Q: What is the starting design, and how does it sit on its target, an acyl carrier protein from Bacteroidota?

Target: MGIEEIIEKTNLIFVDEFEVDEDELSPDAVLRDALELDSLDYVDLVVAIESCFSVKLVAEDFKKVDTLQSFYDLLAEKVNA

Starting binder: SLFWALFEIALAIAQGEKVPLEDAEDVLERLEREFGVDLSDQVELLREAFRAAEGLGPEDRREEEMEVFRPLRKDPRFSELLKRLRRRYQ

A model of the two together, with the target as the first chain:
């Protein structure tokens, strides 16, 4: 799966399930500022992402995530592993 | 941090991992201390869910234990607590 498809599907989840404003979804935006999620919302996000891409994310994975681009890159790593 | 502790516990439960009751209780009690709120009802719900889940397979255990978090998220007092926690995490 290419990075373009990963970005497209991930942003659809953000907008449709988490009501994120599309205007906040630039690649250089900081993830936690763009999404404004609490601890339990992050659990829901992980569940949705795992279902969409058939991957497993653990809390440790988020330590290396800062921008939306870094989140997409993490997902590409998990998907293509 | 307490933000991560809550996320880690809830995620582990959502993924079907067996989490000791003591670990989940500790997170709620730390929230109680940190923010000066009364979470006694939530802690009791947690204990009931873990007791009901005892001996169940991973999928059934996950469903029983996650029932703690579903009603908590709809509670305006807890929702406000989570917003305060998020701000402190930043």
């Amino acid at each position: 799966m290419g990075i373009e498809e990963i970005i497209e599907k991930t942003n659809l989840i953000f907008v449709d399930e988490f009501e994120v404003d599309e205007d906040e979804l630039s690649p250089d935006a900081v993830l936690r500022d763009a999404l404004e999620l609490d601890s339990l919302d992050y659990v829901d996000l992980v569940v949705a992402i795992e279902s969409c891409f058939s991957v497993k994310l653990v809390a440790e994975d988020f330590k290396k995530v800062d921008t939306l681009q870094s989140f997409y890159d993490l997902l590409a790593e998990k998907v293509n592993a | 941090s307490l933000f991560w502790a809550l996320f880690e516990i809830a995620l582990a439960i959502a993924q079907g991992e067996k989490v000791p009751l003591e670990d989940a209780e500790d997170v709620l009690e730390r929230l109680e201390r940190e923010f000066g709120v009364d979470l006694s009802d939530q802690v009791e719900l947690l204990r009931e869910a873990f007791r009901a889940a005892e001996g169940l397979g991973p999928e059934d255990r996950r469903e029983e234990e996650m029932e703690v978090f579903r009603p908590l998220r709809k509670d305006p007092r807890f929702s406000e607590l989570l917003k305060r926690l998020r701000r402190r995490y930043q």

A: The binder is a 90-residue minibinder. Its first helix lays Phe3, Trp4, Leu6, Phe7 and Leu11 across a target surface that includes Ser39, Leu40, Tyr42, Val43, Val46, Ala59 and Phe62. Binder Gln15 hydrogen-bonds to target Glu50 and the Leu57 backbone. From the fourth helix, Arg73 forms salt bridges with target Asp41 and Asp44, while the fifth helix rests against target Glu36, Asp38 and Leu40. All structures and outcomes here are computed predictions rather than measurements.

Q: What happens when the binder takes glutamine 15 to glutamate, arginine 73 to alanine, arginine 86 to leucine and tyrosine 89 to glutamate?

A: This variant scores far below the starting design. Glu15 trades its predecessor's hydrogen bonds for a like charge beside target Glu50, and Ala73 gives up the aspartate salt bridges. Both plausibly hurt on an acidic target, though neither is isolated.

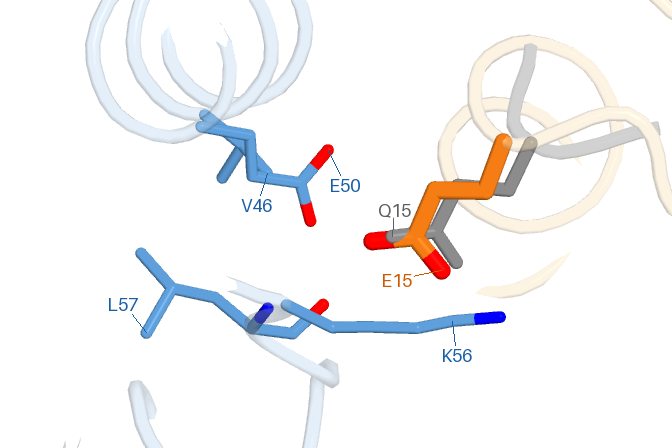
Glutamine 15 to glutamate near target Glu50 and Leu57, with the old side chain gray, the new one orange and target residues blue. The close-ups each come from a single predicted structure, whose polar contacts are dashed; the text goes by what most predictions agree on, which may be fewer bonds.

Q: And alanine 10 to valine?

A: Predicted affinity is higher, making this the current lead. Ala10 only grazes target Leu40 and Val43, whereas valine nestles against both, probably filling a small hydrophobic gap.

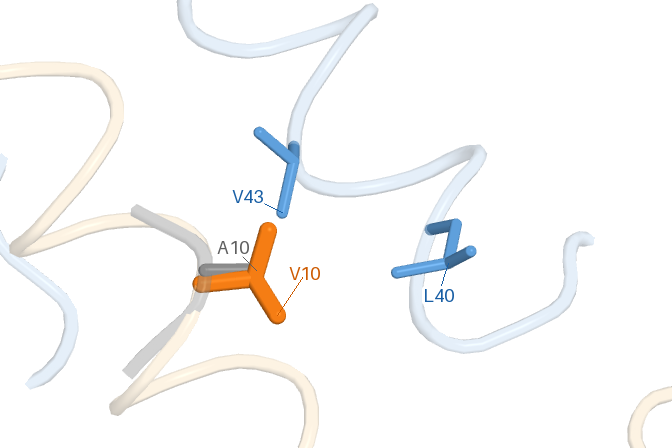
Alanine 10 to valine, with target Leu40 and Val43.

Q: What about leucine 11 to phenylalanine with glutamine 15 to isoleucine?

A: The predicted effect is strongly negative, and no reliable binding pose emerges. A ring may fit poorly where leucine meets target Val43, Val46, Val58 and Ala59, and isoleucine cannot make glutamine's side-chain hydrogen bonds. Either could be responsible.

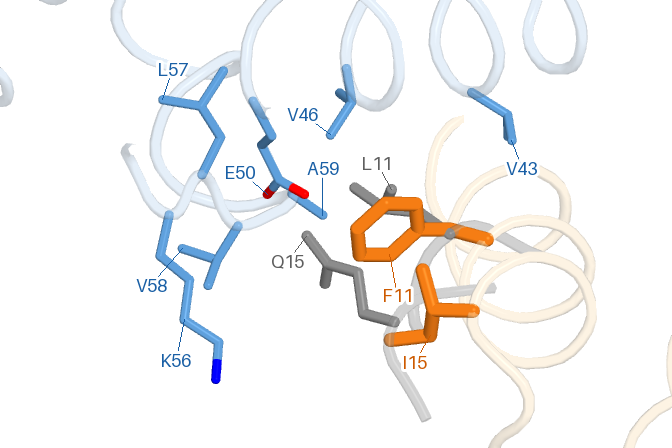
Leucine 11 to phenylalanine and glutamine 15 to isoleucine, near target Val46, Glu50 and Leu57.

Q: How does tyrosine 89 to threonine fare?

A: It scores below the current lead. Tyrosine lies against target Arg32, which threonine scarcely reaches, suggesting that a large side chain helps here.

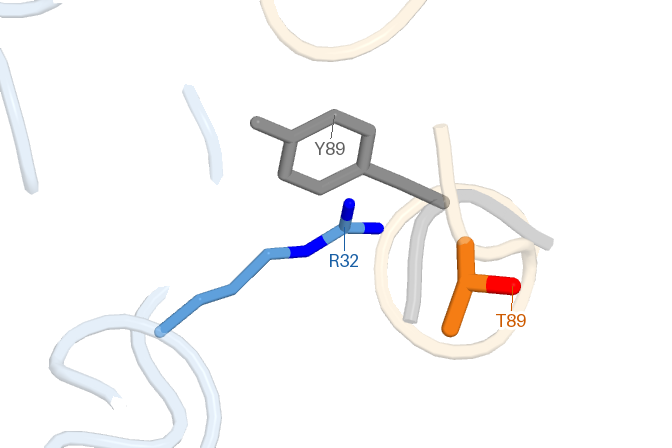
Tyrosine 89 to threonine, with target Arg32.

Q: Suppose we combine leucine 6 to isoleucine, glutamine 15 to lysine, arginine 86 to glutamate and glutamine 90 to arginine?

A: Predicted affinity is much lower, and the binder's placement becomes uncertain. In the current lead, positions 15, 86 and 90 hydrogen-bond to the target backbone at Leu57, Glu36 and Arg32, respectively. Glu86 could also be repelled by the target's acidic loop, but the cause remains unresolved.

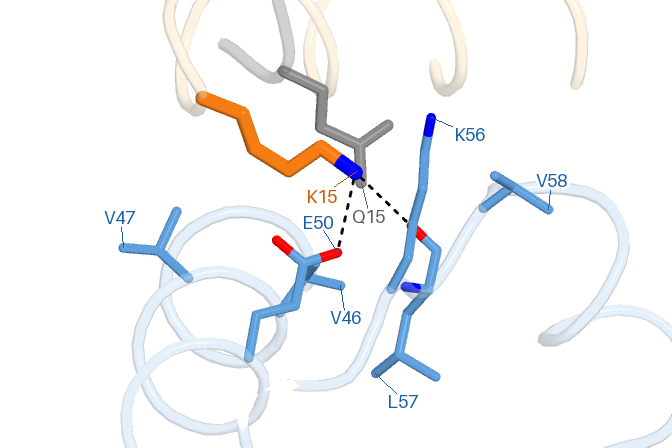
Glutamine 15 to lysine, near target Glu50, Lys56 and Leu57.

Q: What does leucine 82 to tyrosine do?

A: Its predicted effect is strongly negative. Tyrosine still touches target Asp38 and Leu40, but other contacts vanish, including binder Phe7 with target Ser39. The larger ring may nudge its neighbours out of position.

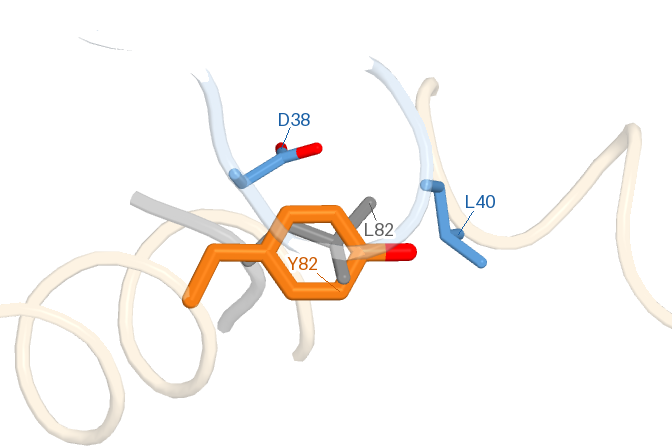
Leucine 82 to tyrosine, with target Asp38 and Leu40.

Q: And glutamine 15 to tyrosine with alanine 24 to valine?

A: The pair scores above the current lead and replaces it. Tyr15 gives up the hydrogen bond to target Glu50, keeps the one to the Leu57 backbone and adds packing against Val46 and Lys56. Binder position 24 stays clear of the target, so tyrosine is the likelier contributor, though it is not tested alone.

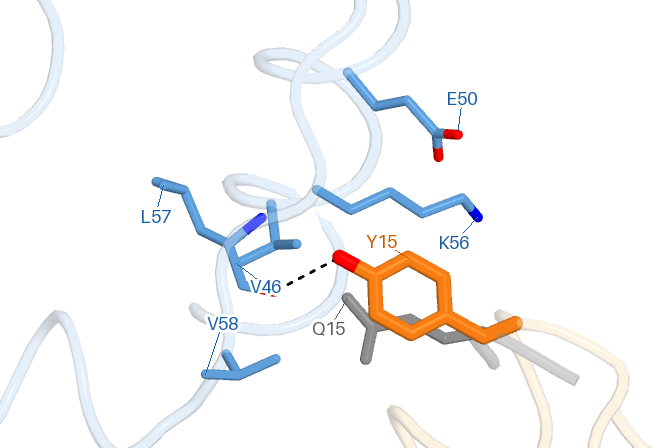
Glutamine 15 to tyrosine, near target Val46, Lys56 and Leu57.

Q: What comes of tryptophan 4 to serine?

A: Predicted affinity is far lower, with no dependable pose. Tryptophan covers target Ala59, Phe62 and Lys63, and small, polar serine presumably leaves that patch bare.

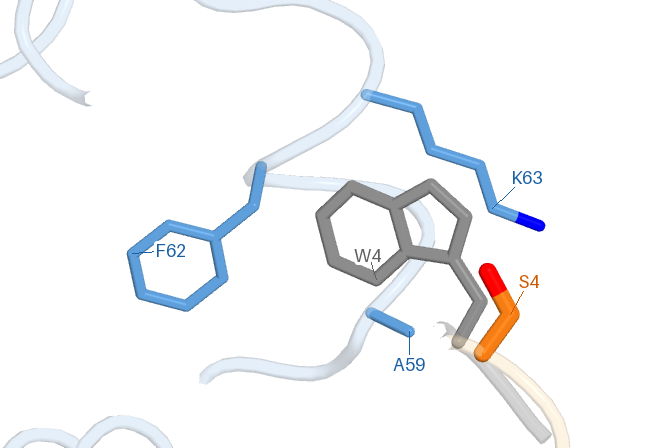
Tryptophan 4 to serine, laid onto the earlier design's pose beside target Ala59, Phe62 and Lys63.

Q: How about phenylalanine 7 to leucine, glutamate 8 to isoleucine, tyrosine 15 to phenylalanine and arginine 86 to histidine?

A: The variant scores far below the current lead and has no convincing placement. Phe7 normally spans target Ser39, Tyr42, Val43, Val46, Ala59 and Phe62, which leucine may not manage. The mutations also remove Tyr15's hydroxyl and the charge Glu8 pairs with target Lys63, so no single cause stands out.

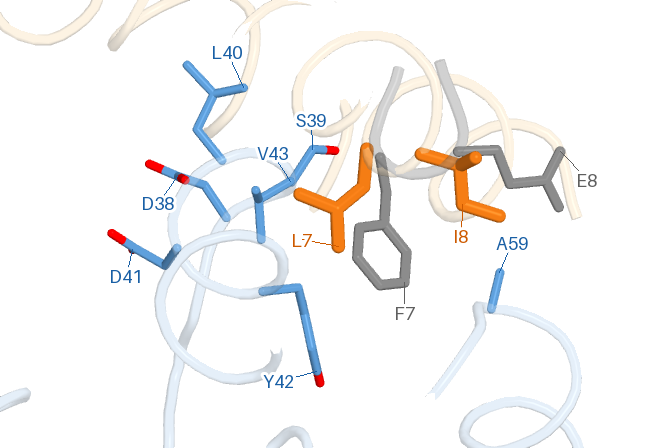
Phenylalanine 7 to leucine and glutamate 8 to isoleucine, laid onto the earlier design's pose near target Tyr42, Val43 and Ala59.

Q: What about valine 10 to asparagine?

A: The predicted effect is strongly negative. Asparagine retains contact with target Leu40 but loses Val43. A polar amide probably suits this greasy spot poorly.

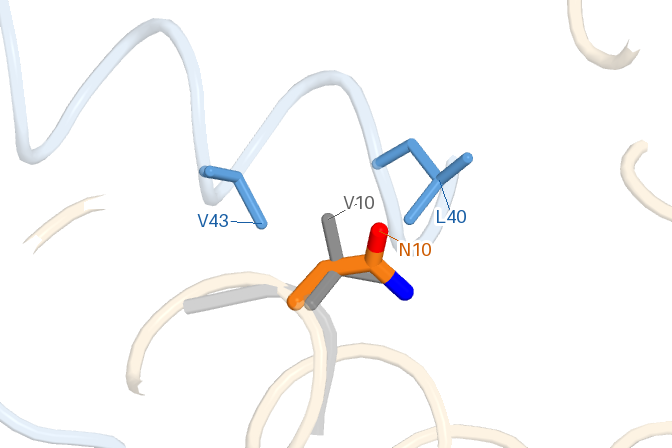
Valine 10 to asparagine, with target Leu40 and Val43.

Q: And leucine 11 to phenylalanine on its own?

A: It scores far below the current lead. Leucine touches both target Val43 and Val46, while phenylalanine keeps only Val46. Shape appears to matter here as well as hydrophobicity.

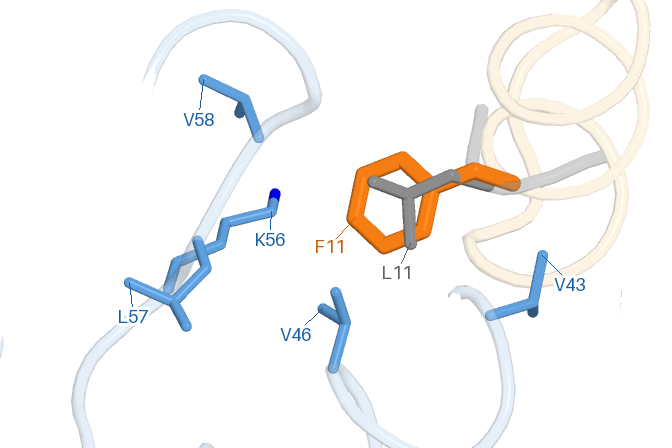
Leucine 11 to phenylalanine, near target Val43 and Val46.

Q: What happens with tryptophan 4 to methionine, valine 68 to alanine, arginine 88 to alanine and tyrosine 89 to tryptophan?

A: Predicted affinity is higher, and all four carry forward into the current lead. Trp89 loses tyrosine's hydrogen bond to target Arg32 but packs against both Arg32 and Tyr42. Met4 lets go of target Phe62 yet still covers Ala59 and Lys63. Binder positions 68 and 88 make no lasting target contact. The wider reach of Trp89 may help, but the credit cannot be divided.

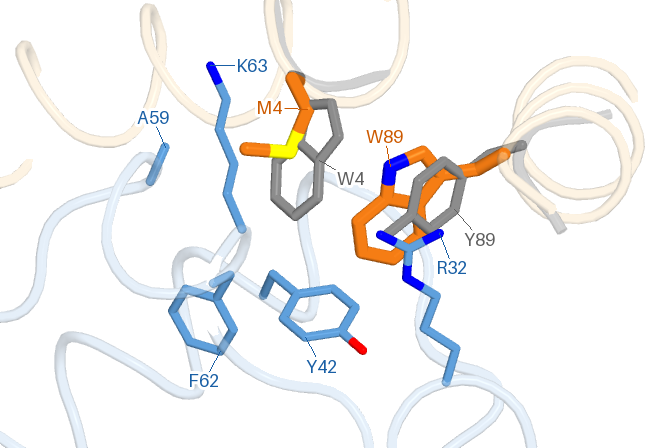
Tryptophan 4 to methionine and tyrosine 89 to tryptophan, with target Arg32, Tyr42, Ala59 and Lys63.

Q: What does leucine 11 to lysine do?

A: Predicted affinity is much lower, and no trustworthy pose remains. Leucine sits among target Val43, Val46 and Val58, where burying a charge would probably be costly.

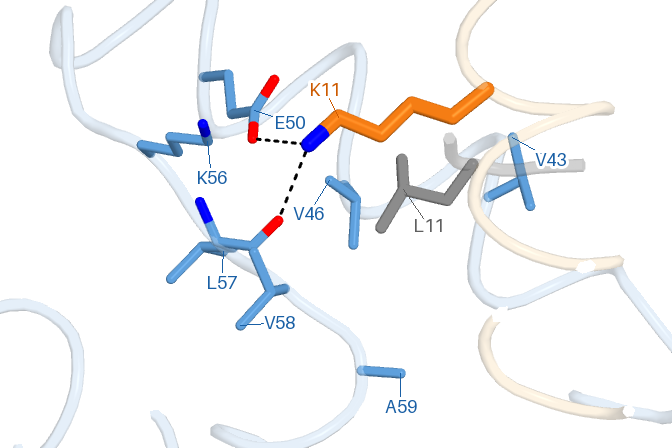
Leucine 11 to lysine, near target Val43, Val46 and Val58.

Q: And glutamate 8 to arginine, leucine 11 to isoleucine, arginine 73 to lysine and leucine 85 to phenylalanine?

A: Together they score far below the current lead. Arg8 turns a like-charge pairing with target Glu60 into a salt bridge, and Lys73 preserves the aspartate bridges. However, Ile11 loses target Val43 and Val58, Phe85 makes no steady contact, and binder Phe3 leaves target Asp38 and Ser39. The added bridge apparently cannot offset the disturbed packing.

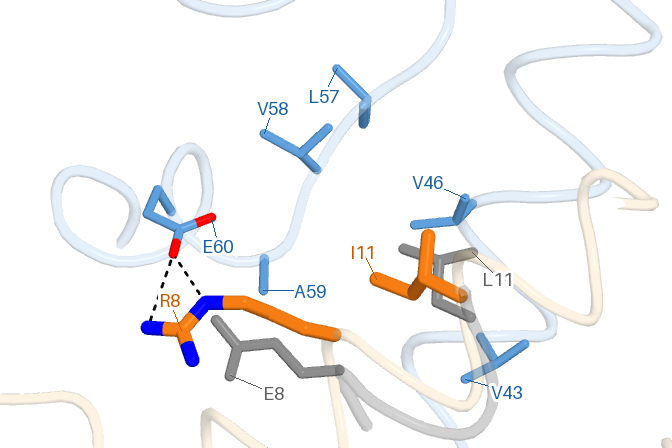
Leucine 11 to isoleucine and glutamate 8 to arginine, near target Val43, Val46 and Glu60.

Q: How does tyrosine 15 to arginine fare?

A: The predicted effect is strongly negative. Arginine keeps the hydrogen bond to the target's Leu57 backbone and gains a salt bridge with Glu50, but no longer lies against Lys56. Binder Leu11 also loses target Val58. Tyrosine's packing seems worth more than the charge pair.

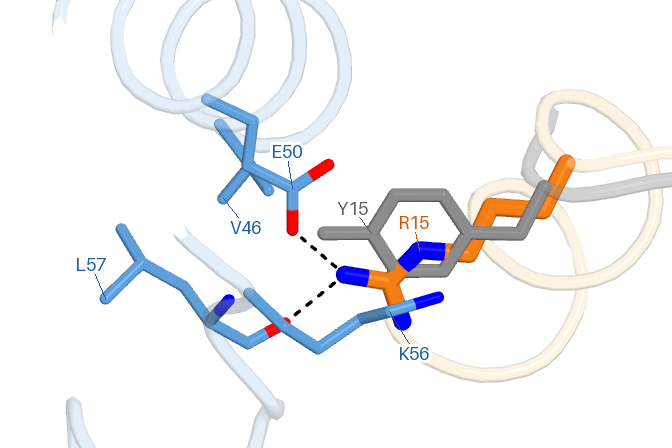
Tyrosine 15 to arginine, with target Glu50, Lys56 and Leu57.

Q: What about glutamate 8 to valine?

A: It scores far below the current lead, without a reliable pose. Glu8 touches target Ala59 and sits near the like-charged Glu60, so the contacts do not explain the drop. Valine's weaker preference for helices is one possibility.

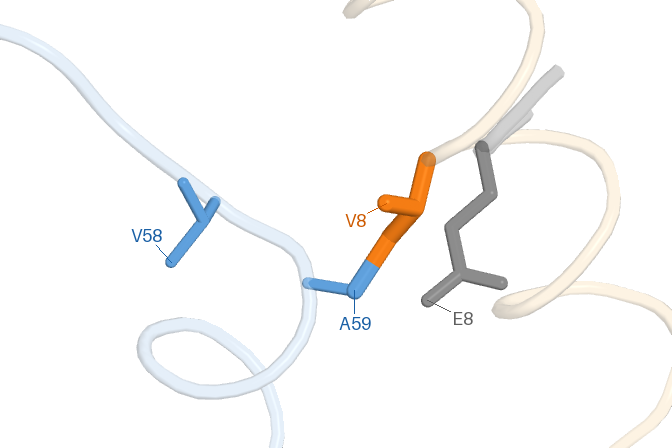
Glutamate 8 to valine, with target Val58 and Ala59.

Q: And leucine 11 to tyrosine with tyrosine 15 to lysine?

A: Predicted affinity is far lower. Tyr11 takes over the hydrogen bond to the target's Leu57 backbone and adds one to Glu50, but loses Val58, while Lys15 falls out of contact. Moving the tyrosine along the helix does not seem to reproduce the original pair's fit.

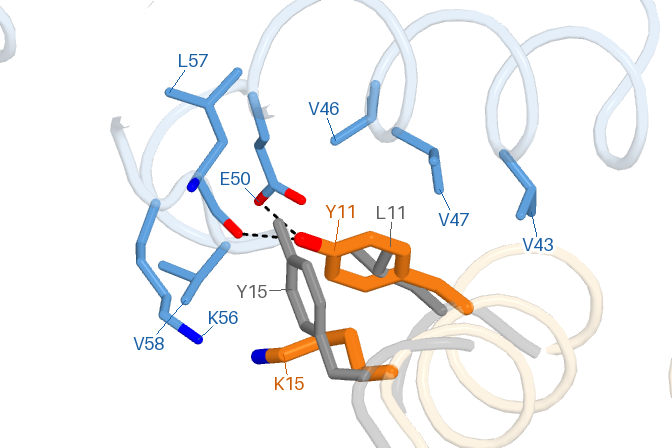
Leucine 11 to tyrosine and tyrosine 15 to lysine, near target Val46, Glu50 and Leu57.

Q: What comes of tyrosine 15 to histidine with arginine 73 to lysine?

A: This pair scores far below the current lead. His15 hydrogen-bonds to target Glu50 instead of the Leu57 backbone, and Lys73 bridges to target Asp41 but no longer Asp44. Either loss could matter.

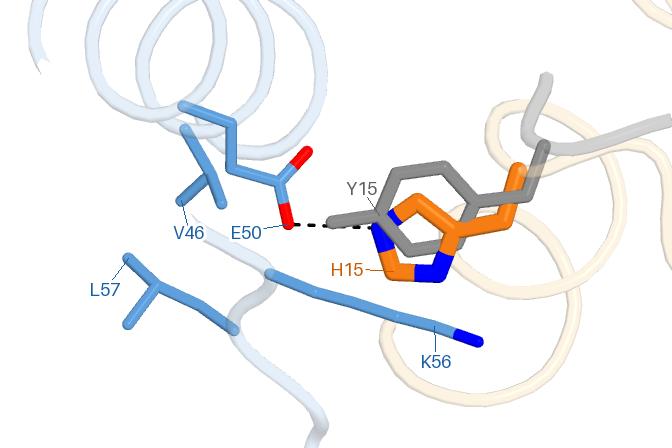
Tyrosine 15 to histidine, with target Glu50, Lys56 and Leu57.

Q: How about phenylalanine 7 to methionine, leucine 11 to phenylalanine, tyrosine 15 to phenylalanine and glutamine 90 to methionine?

A: The predicted effect is strongly negative. Phe11 spreads onto target Tyr42 and Phe62, but Met7 loses target Ser39, Val43 and Val46. Phe15 lacks the hydrogen bond to the target's Leu57 backbone, and Met90 stays off the target. Broader packing at one position apparently fails to compensate for losses around it.

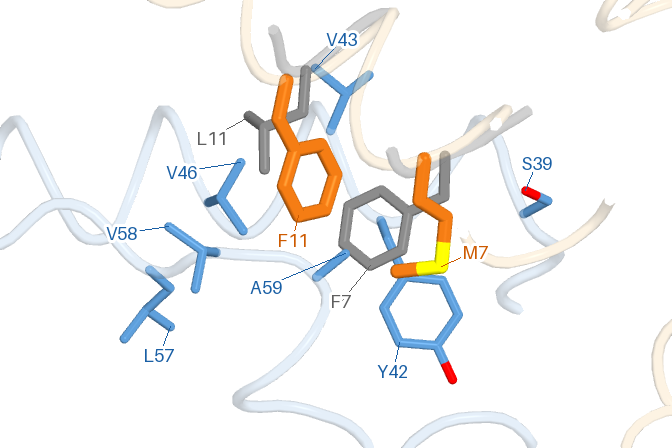
Leucine 11 to phenylalanine and phenylalanine 7 to methionine, near target Tyr42, Val43 and Val46.

Q: Which design comes out best overall?

A: It carries tryptophan 4 to methionine, alanine 10 to valine, glutamine 15 to tyrosine, alanine 24 to valine, valine 68 to alanine, arginine 88 to alanine and tyrosine 89 to tryptophan. It scores far above the start, with a confidently predicted interface.

Final binder: SLFMALFEIVLAIAYGEKVPLEDVEDVLERLEREFGVDLSDQVELLREAFRAAEGLGPEDRREEEMEAFRPLRKDPRFSELLKRLRRAWQ

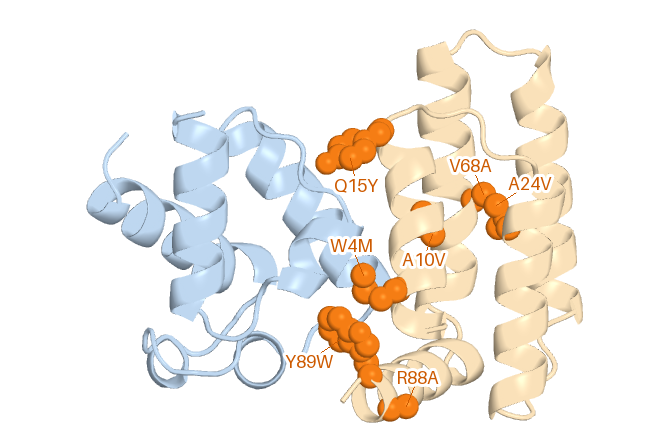
The whole final complex, with the target pale blue, the binder pale orange and side chains that differ from the start as orange spheres.

Q: What does this target want from a binder?

A: The predictions favor a closely fitted hydrophobic helix, with binder Phe3, Phe7, Val10 and Leu11 covering the target from Ser39 to Val46 and reaching across to Val58 and Phe62. Position 4 suits a sizeable nonpolar residue, such as methionine or tryptophan. Around that core, they favor Tyr15 bonding to the target's Leu57 backbone, Arg73 pairing with target Asp41 and Asp44, Leu82 against target Leu40, and a large aromatic at 89 beside target Arg32. Arg86 along the target's acidic loop is also retained, though it, Phe7 and Arg73 are only changed in combinations, and Phe3 never is.

They disfavor asparagine at binder position 10, charge or a ring at 11, small polar residues at 4 or 89, tyrosine at 82 and valine at 8. They also argue against buying a salt bridge at the expense of snug packing.